# Designing an antibody Fv against an ACT domain protein from Aerococcaceae

A helical lysine is the most distinctive residue of this site on the target, an ACT domain-containing protein from Aerococcaceae. In the starting antibody Fv, heavy-chain acids pair with it while the light chain reaches along the same helix to the loop and strand beyond.

Target sequence: MKAFISVSGKDRVGILASVSTLCQQYNANILDVSQTILDDYFTMGMLVSIDQLSASFSDFQDALQTKISDMQIHVMHEDSFTAMQRI

Starting Fv: VH: QVQLQQPGAELVKPGASVKLSCKASGYTFTIYEMNWVKQRPGQGLEWIGNIYPNVGLANYNERFKSKATLTVDTSSSTAYMQLSSLTSDDSAVYYCARDGKFTLTPEYWGQGTLVTVSA VL: EIVMTQAAPSVPVTPGESVSISCRSSKSLENSYGKLILYWFLQRPGQSPQLLIYRATKRASGVPDRFSGSGSGTAFTLRISRVEAEDVGVYYCLQDLTNLLTFGAGTKLELK

Co-folded model of the target and the binder:
């Protein structure tokens, strides 16, 4: 079971470190990361395994939204992504 | 049990440097941020900075950027703060504090190290 | 650059009374998800700081329910009902909205 994390906003030091640290705390294994800086804007997509998440998915989502307060962060469960691929 | 062990006191001379230690136990050292906080006698708390032990990336309060250097030794589960060019203004208690998993703020505190800069 | 102001340097209280401690921030501490990135700590004499309240309203583990937090935007209150002798100490508010932590100057709770 997987989740997709997207982060976007004005670039600053420590964004990837913050997100990856929370992933480690919650035992969300990082499967892939893609990030780009365009002008002053940071964007990142991260695919994580949540099979062995050490708390509820909502606790994981809440932690990310709390810690990355200065950016737009969205956490999408695989079921939501798979449902959108169907007709 | 989360424990952060700090030496009780350090006596140092003006102009010297000191390296303060914070030995962690009872948790996986590399997956929680470590904060450092200064408190002068009878004064309030000042956040110095934090460090992400997994990558060694530190963030500093601008007021301390030329004074403090944060590092870690993951093999010994120990965080360090070096204070340089010591003056009497640096005489204070220095705490290390780990973030809580759900609180996401300094939740587990060491007992502090009293640094005395004596002419 | 967020300044945290605790206007009262001390608050006297009689045991058994209720008391409120105020904290103001120079800008809103509400993030885009509606979370209030504000915290309260107690430092008892001779001790390390102790987390009491996180995200403005939530009690940390082991904190008695006579402690409660409230507020919004730039104005926050820690309320202590039925104050006990062990509640004596200095109360600090803390913000972490910008990943650069700032404490208020503290409010000392003193017994009359």
């Amino acid at each position: 079971m997987k989740a997709f994390i997207s982060v976007s906003g004005k670039d600053r030091v420590g964004i990837l470190a913050s997100v990856s640290t929370l992933c480690q705390q919650y035992n969300a294994n990082i499967l892939d990361v893609s990030q780009t800086i365009l002008d002053d804007y940071f964007t990142m997509g991260m695919l994580v395994s949540i099979d062995q998440l050490s708390a509820s998915f909502s606790d994981f989502q809440d932690a990310l939204q709390t810690k990355i307060s200065d950016m737009q962060i969205h956490v999408m469960h695989e079921d939501s992504f798979t449902a959108m691929q169907r007709i | 049990q989360v424990q952060l062990q700090q030496p009780g006191a350090e006596l140092v001379k003006p102009g010297a440097s000191v390296k303060l230690s914070c030995k962690a136990s009872g948790y996986t050292f590399t997956i929680y941020e470590m904060n450092w906080v200064k408190q002068r006698p009878g004064q309030g708390l000042e956040w110095i900075g934090n460090i992400y032990p997994n990558v060694g990336l530190a963030n500093y309060n601008e007021r301390f950027k030329s004074k403090a250097t944060l590092t870690v030794d993951t093999s010994s589960s120990t965080a360090y703060m070096q204070l340089s060019s010591l003056t009497s203004d640096d005489s204070a208690v220095y705490y290390c504090a780990r973030d809580g998993k759900f609180t996401l703020t300094p939740e587990y505190w060491g007992q502090g190290t009293l640094v005395t800069v004596s002419a | 650059e967020i300044v945290m102001t605790q206007a009262a340097p001390s608050v006297p209280v009689t045991p058994g009374e209720s008391v409120s401690i105020s904290c103001r921030s120079s800008k809103s501490l509400e993030n885009s998800y509606g979370k209030l990135i504000l915290y309260w700590f107690l430092q008892r004499p001779g001790q390390s700081p102790q987390l009491l309240i996180y995200r403005a309203t939530k009690r940390a583990s082991g904190v008695p329910d006579r402690f409660s937090g409230s507020g919004s935007g730039t104005a926050f209150t820690l309320r202590i009902s039925r104050v006990e002798a062990e509640d004596v100490g200095v109360y600090y508010c803390l913000q972490d909205l910008t990943n650069l932590l700032t404490f208020g100057a503290g409010t000392k709770l003193e017994l009359k």

All structures and outcomes here come from computation, and none has been measured. H: and L: mark the binder's heavy and light chains, numbered sequentially rather than by an antibody scheme; unprefixed residues belong to the target. Each mutant is built on the running best and compared with it.

1. H:Y52F and H:K101P change CDR-H2 and CDR-H3. H:Tyr52 packs on Ala17, Ser18 and Thr21, while H:Lys101 lies against Tyr26 and hydrogen-bonds to Ser54. Predicted affinity rises, making this the running best. Phenylalanine keeps the tyrosine's contacts, suggesting that the hydroxyl is dispensable. Proline retains only a backbone hydrogen bond to Tyr26, and L:Tyr33 gains one to the Met71 backbone. Neither change can be credited alone.

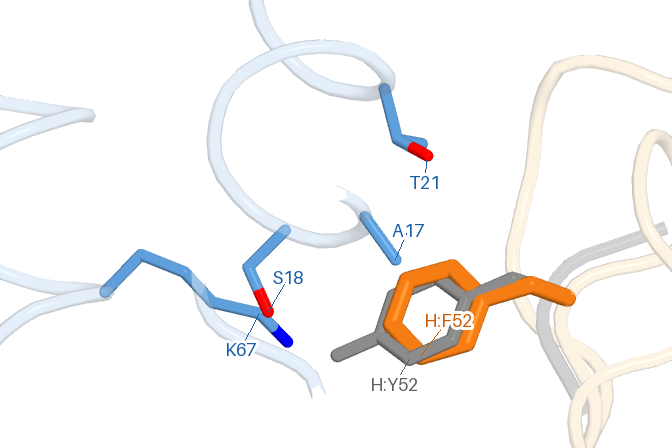
H:Y52F beside Ala17, Ser18 and Thr21, with the old side chain gray, the new one orange and target residues blue. In every panel, a dashed line is a polar contact in that particular model; only those that persist from model to model count as bonds in the text.

2. H:P101K restores the lysine, alongside L:Y33R and L:L100R. H:Pro101 bonds to Tyr26, L:Tyr33 packs on Gln65 and Ile73, and L:Leu100 has no steady contact. The mutant ranks better, and all three changes carry forward. H:Lys101 packs on Tyr26, L:Arg33 keeps the Gln65 contact and a hydrogen bond to the Ile73 backbone, and L:Arg100 finds no lasting partner. New contacts appear at Val13, Lys67 and Ser69, but the source of the gain is unclear.

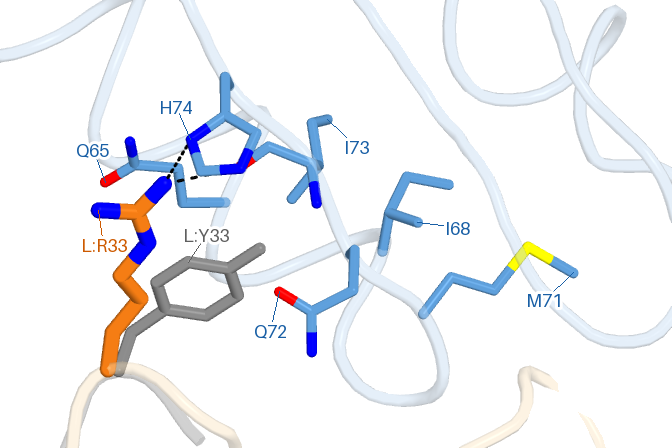
L:Y33R near Gln65, Met71, Ile73 and His74.

3. H:E33D shortens the CDR-H1 acid that forms a salt bridge with Lys67. The predicted loss is large, and the complex can no longer be modelled reliably. Since the charge is unchanged, the bridge probably depends on glutamate's extra reach.

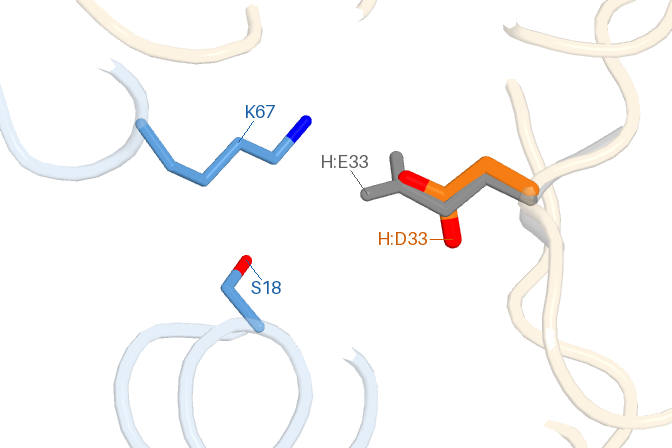
H:E33D near Ser18 and Lys67, with the mutant laid onto the earlier pose.

4. H:F102W, L:R55T and L:T98Q come together. H:Phe102 grazes Tyr26, L:Arg55 packs on Thr66, and L:Thr98 meets Asp70. This combination underperforms in silico. Tryptophan packs on Tyr26 and Ala55 and glutamine stays on Asp70, but threonine hardly reaches Thr66, and H:Leu104 leaves Lys67. Those losses may outweigh the larger ring's added packing.

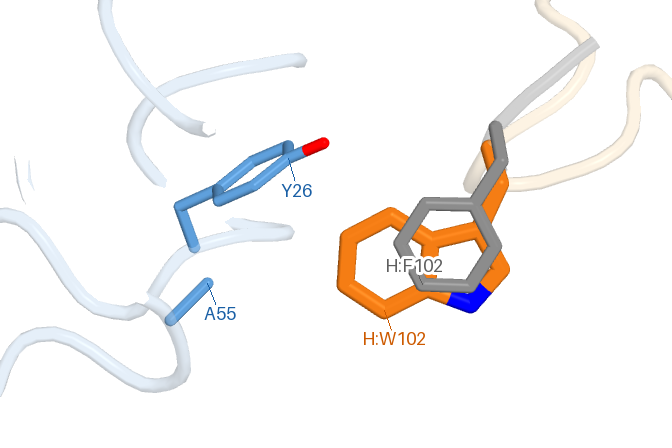
H:F102W beside Tyr26 and Ala55.

5. H:F52S removes the ring lying on Ala17 and Ser18. Predicted affinity falls sharply, and no dependable pose emerges. Serine is presumably too small and polar to cover this helix face.

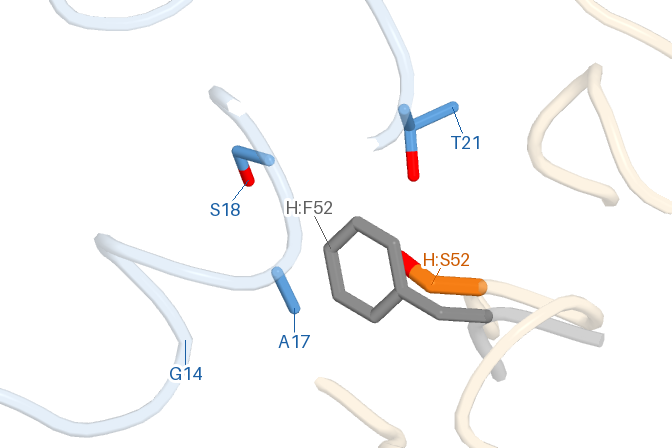
H:F52S near Ala17, Ser18 and Thr21.

6. H:F52Y, H:N54Y and H:K101R replace residues that respectively pack on Ala17 and Ser18, hydrogen-bond to Gln24, and rest on Tyr26. The mutant ranks worse. H:Tyr52 adds a hydrogen bond to Ser18, H:Tyr54 merely packs on Gln24, and H:Arg101 trades Tyr26 for a bond to Ser54. The new bonds may not repay the lost contacts, though no single change is isolated.

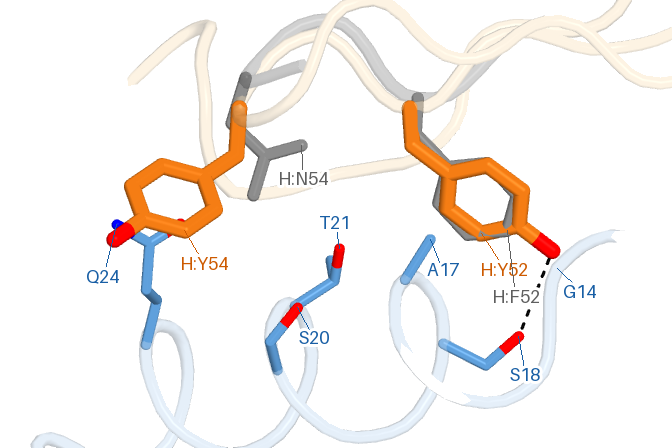
H:F52Y and H:N54Y near Ala17, Ser18 and Gln24.

7. H:E33K reverses the charge paired with Lys67, and H:F52Y adds a hydroxyl to the ring on Ala17 and Ser18. A large predicted loss follows. The tyrosine still packs on its helix, but H:Lys33 now sits close to Lys67. Repulsion in place of a salt bridge is the likeliest cause.

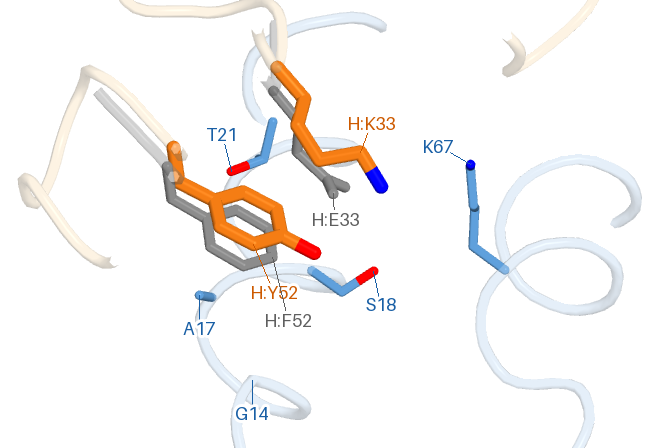
H:F52Y and H:E33K near Ala17, Ser18, Thr21 and Lys67.

8. L:I37V and L:R55Q alter the residues packing on Ser69 and Thr66, respectively. The mutant ranks far worse, with no trustworthy placement on the target. Both side chains shrink, and position 55 loses its charge near Asp62, so the light chain's footing may be weakened. Either change could be responsible.

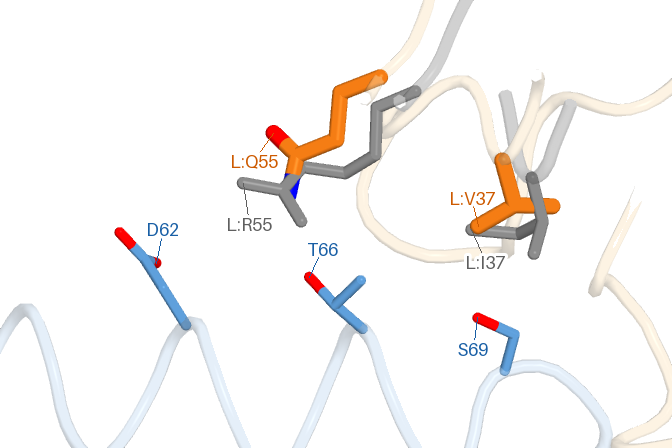
L:I37V and L:R55Q near Asp62, Thr66 and Ser69.

9. H:F52Y is paired with L:K35R. H:Phe52 covers Ala17 and Ser18, while L:Lys35 forms a salt bridge with Asp62 and packs on Thr66. Predicted affinity falls. Tyrosine keeps the packing and arginine the bridge, but position 35 leaves Thr66, and contacts elsewhere with Lys67 and Asp70 lapse. Preserving charge and ring shape appears insufficient here.

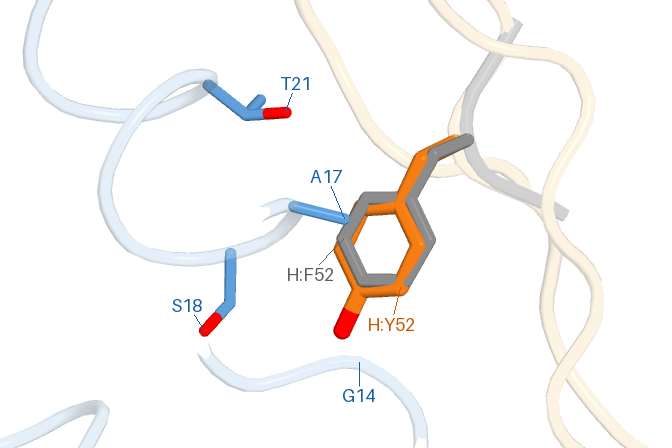
H:F52Y near Ala17, Ser18 and Thr21.

10. H:V55A and H:L57I change CDR-H2, where H:Val55 brushes Ala17 and H:Leu57 packs on Val13. The result is a predicted loss. Alanine makes no steady contact, and isoleucine leaves Val13 for a faint touch on Ala17. The smaller and the β-branched side chain probably cover this hydrophobic edge less well.

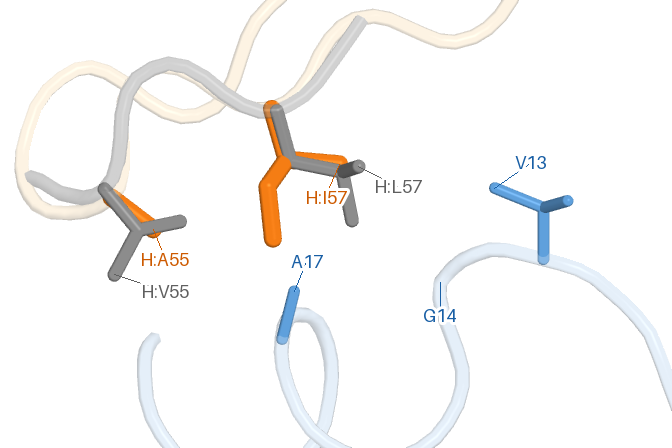
H:L57I and H:V55A near Val13, Gly14 and Ala17.

11. H:F52W enlarges the ring on Ala17 and Ser18. It underperforms badly in silico. The pose shifts, with tryptophan moving onto Thr21 and Leu22, and the heavy chain loses its Val13 packing and its hydrogen bond to Gln24. The indole seems too bulky for phenylalanine's place.

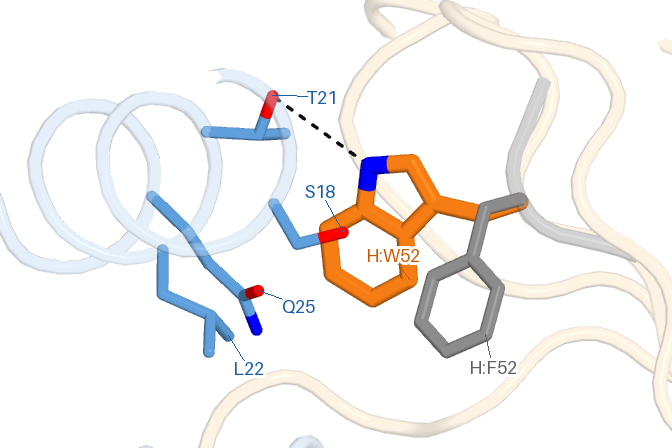
H:F52W near Ser18, Thr21 and Leu22, with the old binder laid onto the new pose.

12. L:K35Y replaces the lysine that pairs with Asp62 and lies on Thr66. This mutant ranks worse. Tyrosine packs on and hydrogen-bonds to both Asp62 and Gln65, but cannot form the salt bridge. The lost charge may matter, as may contacts that lapse at Val13, Lys67 and Ile73.

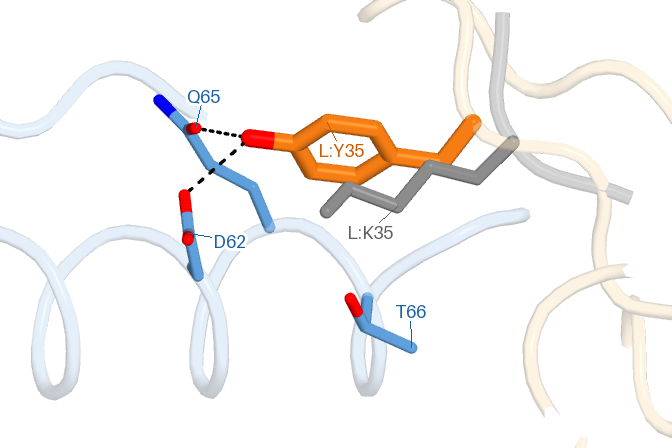
L:K35Y beside Asp62, Gln65 and Thr66.

13. H:E33L and H:F52L put leucines in place of the acid paired with Lys67 and the ring on Ala17 and Ser18. Predicted affinity falls steeply. In a shifted pose, H:Leu33 packs on Lys67 without balancing its charge, H:Leu52 meets Ser18 and Thr21, and hydrogen bonds to Gln24 and Gln25 disappear. Aliphatic packing seems a poor substitute, though the two effects cannot be separated.

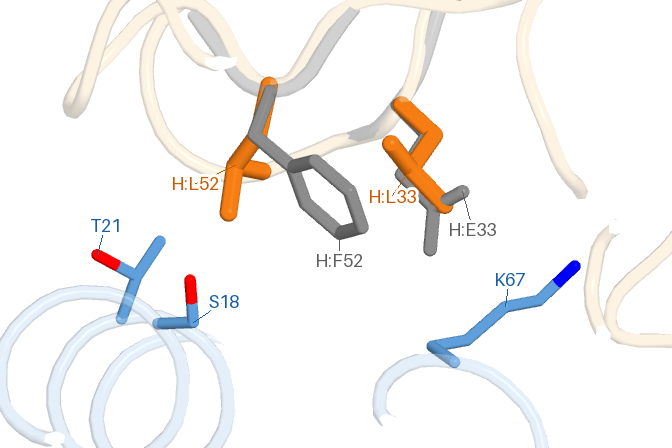
H:F52L and H:E33L near Ser18, Thr21 and Lys67, with the old binder laid onto the new pose.

14. H:L104Q changes the CDR-H3 residue that packs on Thr66 and Lys67. It outperforms the running best in silico and takes its place. Glutamine packs on Leu22, Ala63 and Lys67 and hydrogen-bonds to Gln25 and Lys67, while H:Lys101 regains bonds to Tyr26 and Ser54. The amide likely satisfies polar groups between the helices that leucine could only cover.

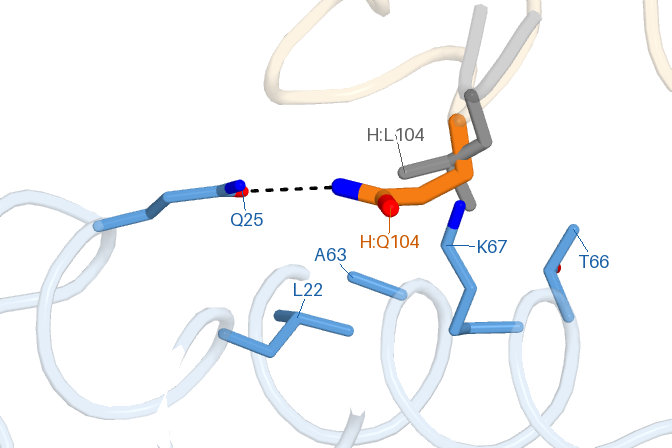
H:L104Q among Leu22, Gln25, Ala63, Thr66 and Lys67.

15. L:E30V and L:S32F change CDR-L1, where L:Glu30 has no steady contact and L:Ser32 hydrogen-bonds to the Met71 backbone. Predicted affinity is about level, so neither is kept. Valine also stays clear of the target, and phenylalanine packs on Asp70, Met71 and Gln72, perhaps just offsetting the lost bond.

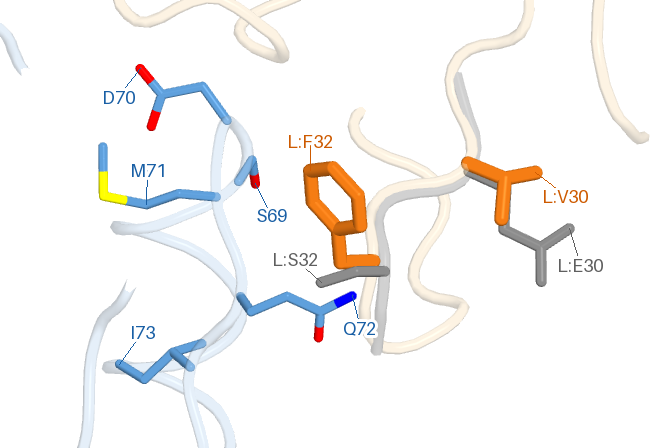
L:S32F and L:E30V near Asp70, Met71 and Gln72.

16. H:N54D, at the residue bonded to Gln24, joins L:E30V and L:S32F, at the non-contacting glutamate and the serine bonded to Met71. The ranking hardly moves, and the running best stays. Phenylalanine packs as before, and L:Arg55 loses a salt bridge with Asp62. Aspartate keeps the Gln24 bond, suggesting that either similarly sized polar group can serve.

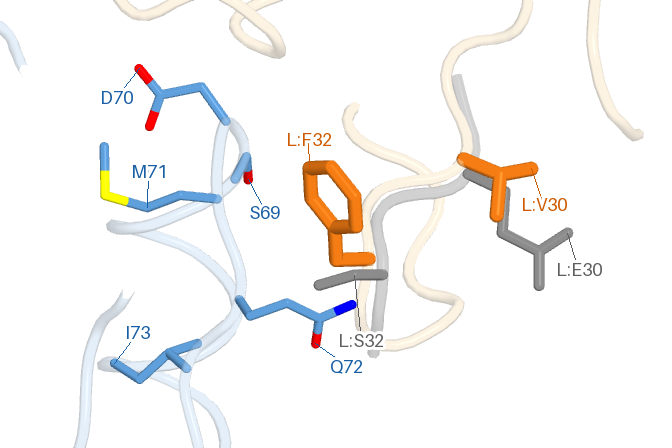
L:S32F and L:E30V in this mutant, near Asp70, Met71 and Gln72.

17. L:S32F alone replaces the serine bonded to the Met71 backbone. There is no clear predicted gain or loss, and it is not kept. The ring packs on Gln72, apparently an even exchange for the hydrogen bond.

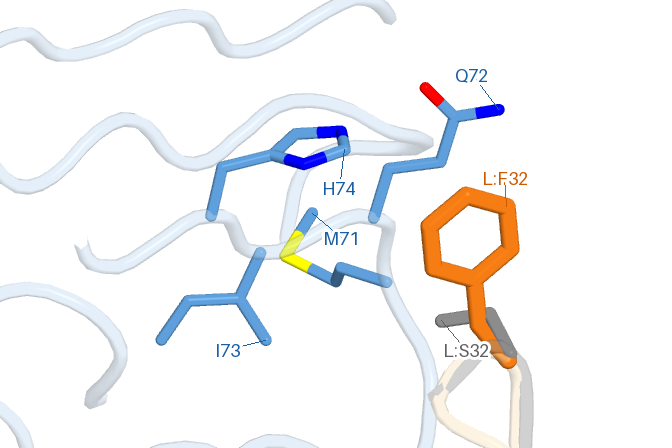
L:S32F near Met71, Gln72 and Ile73.

The best design overall is mutant 14, which carries H:Y52F, H:L104Q, L:Y33R and L:L100R. It ranks far better than the start, and its interface is predicted with confidence.

Final Fv: VH: QVQLQQPGAELVKPGASVKLSCKASGYTFTIYEMNWVKQRPGQGLEWIGNIFPNVGLANYNERFKSKATLTVDTSSSTAYMQLSSLTSDDSAVYYCARDGKFTQTPEYWGQGTLVTVSA VL: EIVMTQAAPSVPVTPGESVSISCRSSKSLENSRGKLILYWFLQRPGQSPQLLIYRATKRASGVPDRFSGSGSGTAFTLRISRVEAEDVGVYYCLQDLTNRLTFGAGTKLELK

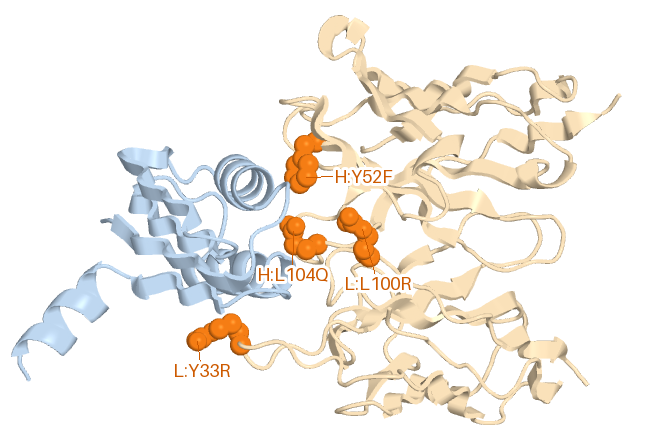
The final complex, with the target pale blue, the binder pale orange and side chains that differ from the start as orange spheres.

The predictions favor a binder organized around Lys67, with salt bridges from H:Glu33 and H:Asp99 and hydrogen bonds from H:Gln104, which also reaches Gln25. That glutamine is the only gain traced to a single change. Position H:33 appears to need glutamate's length as well as its charge. On Ala17, Ser18 and Thr21, the models prefer a six-membered ring at H:52, with phenylalanine the safest choice, although tyrosine is never compared alone. They also favor leucine at H:57 for Val13, a small polar residue at H:54 for Gln24, and lysine at H:101 for Tyr26 and Ser54.

On the light chain, the predictions favor L:Lys35 and L:Arg55 facing Asp62, with L:Ile37 packing nearby, while L:30 and L:32 tolerate the hydrophobic changes tried without benefit. They argue against shortening, neutralizing or reversing the acid at H:33, placing serine or tryptophan at H:52, and removing the positive charges around Asp62.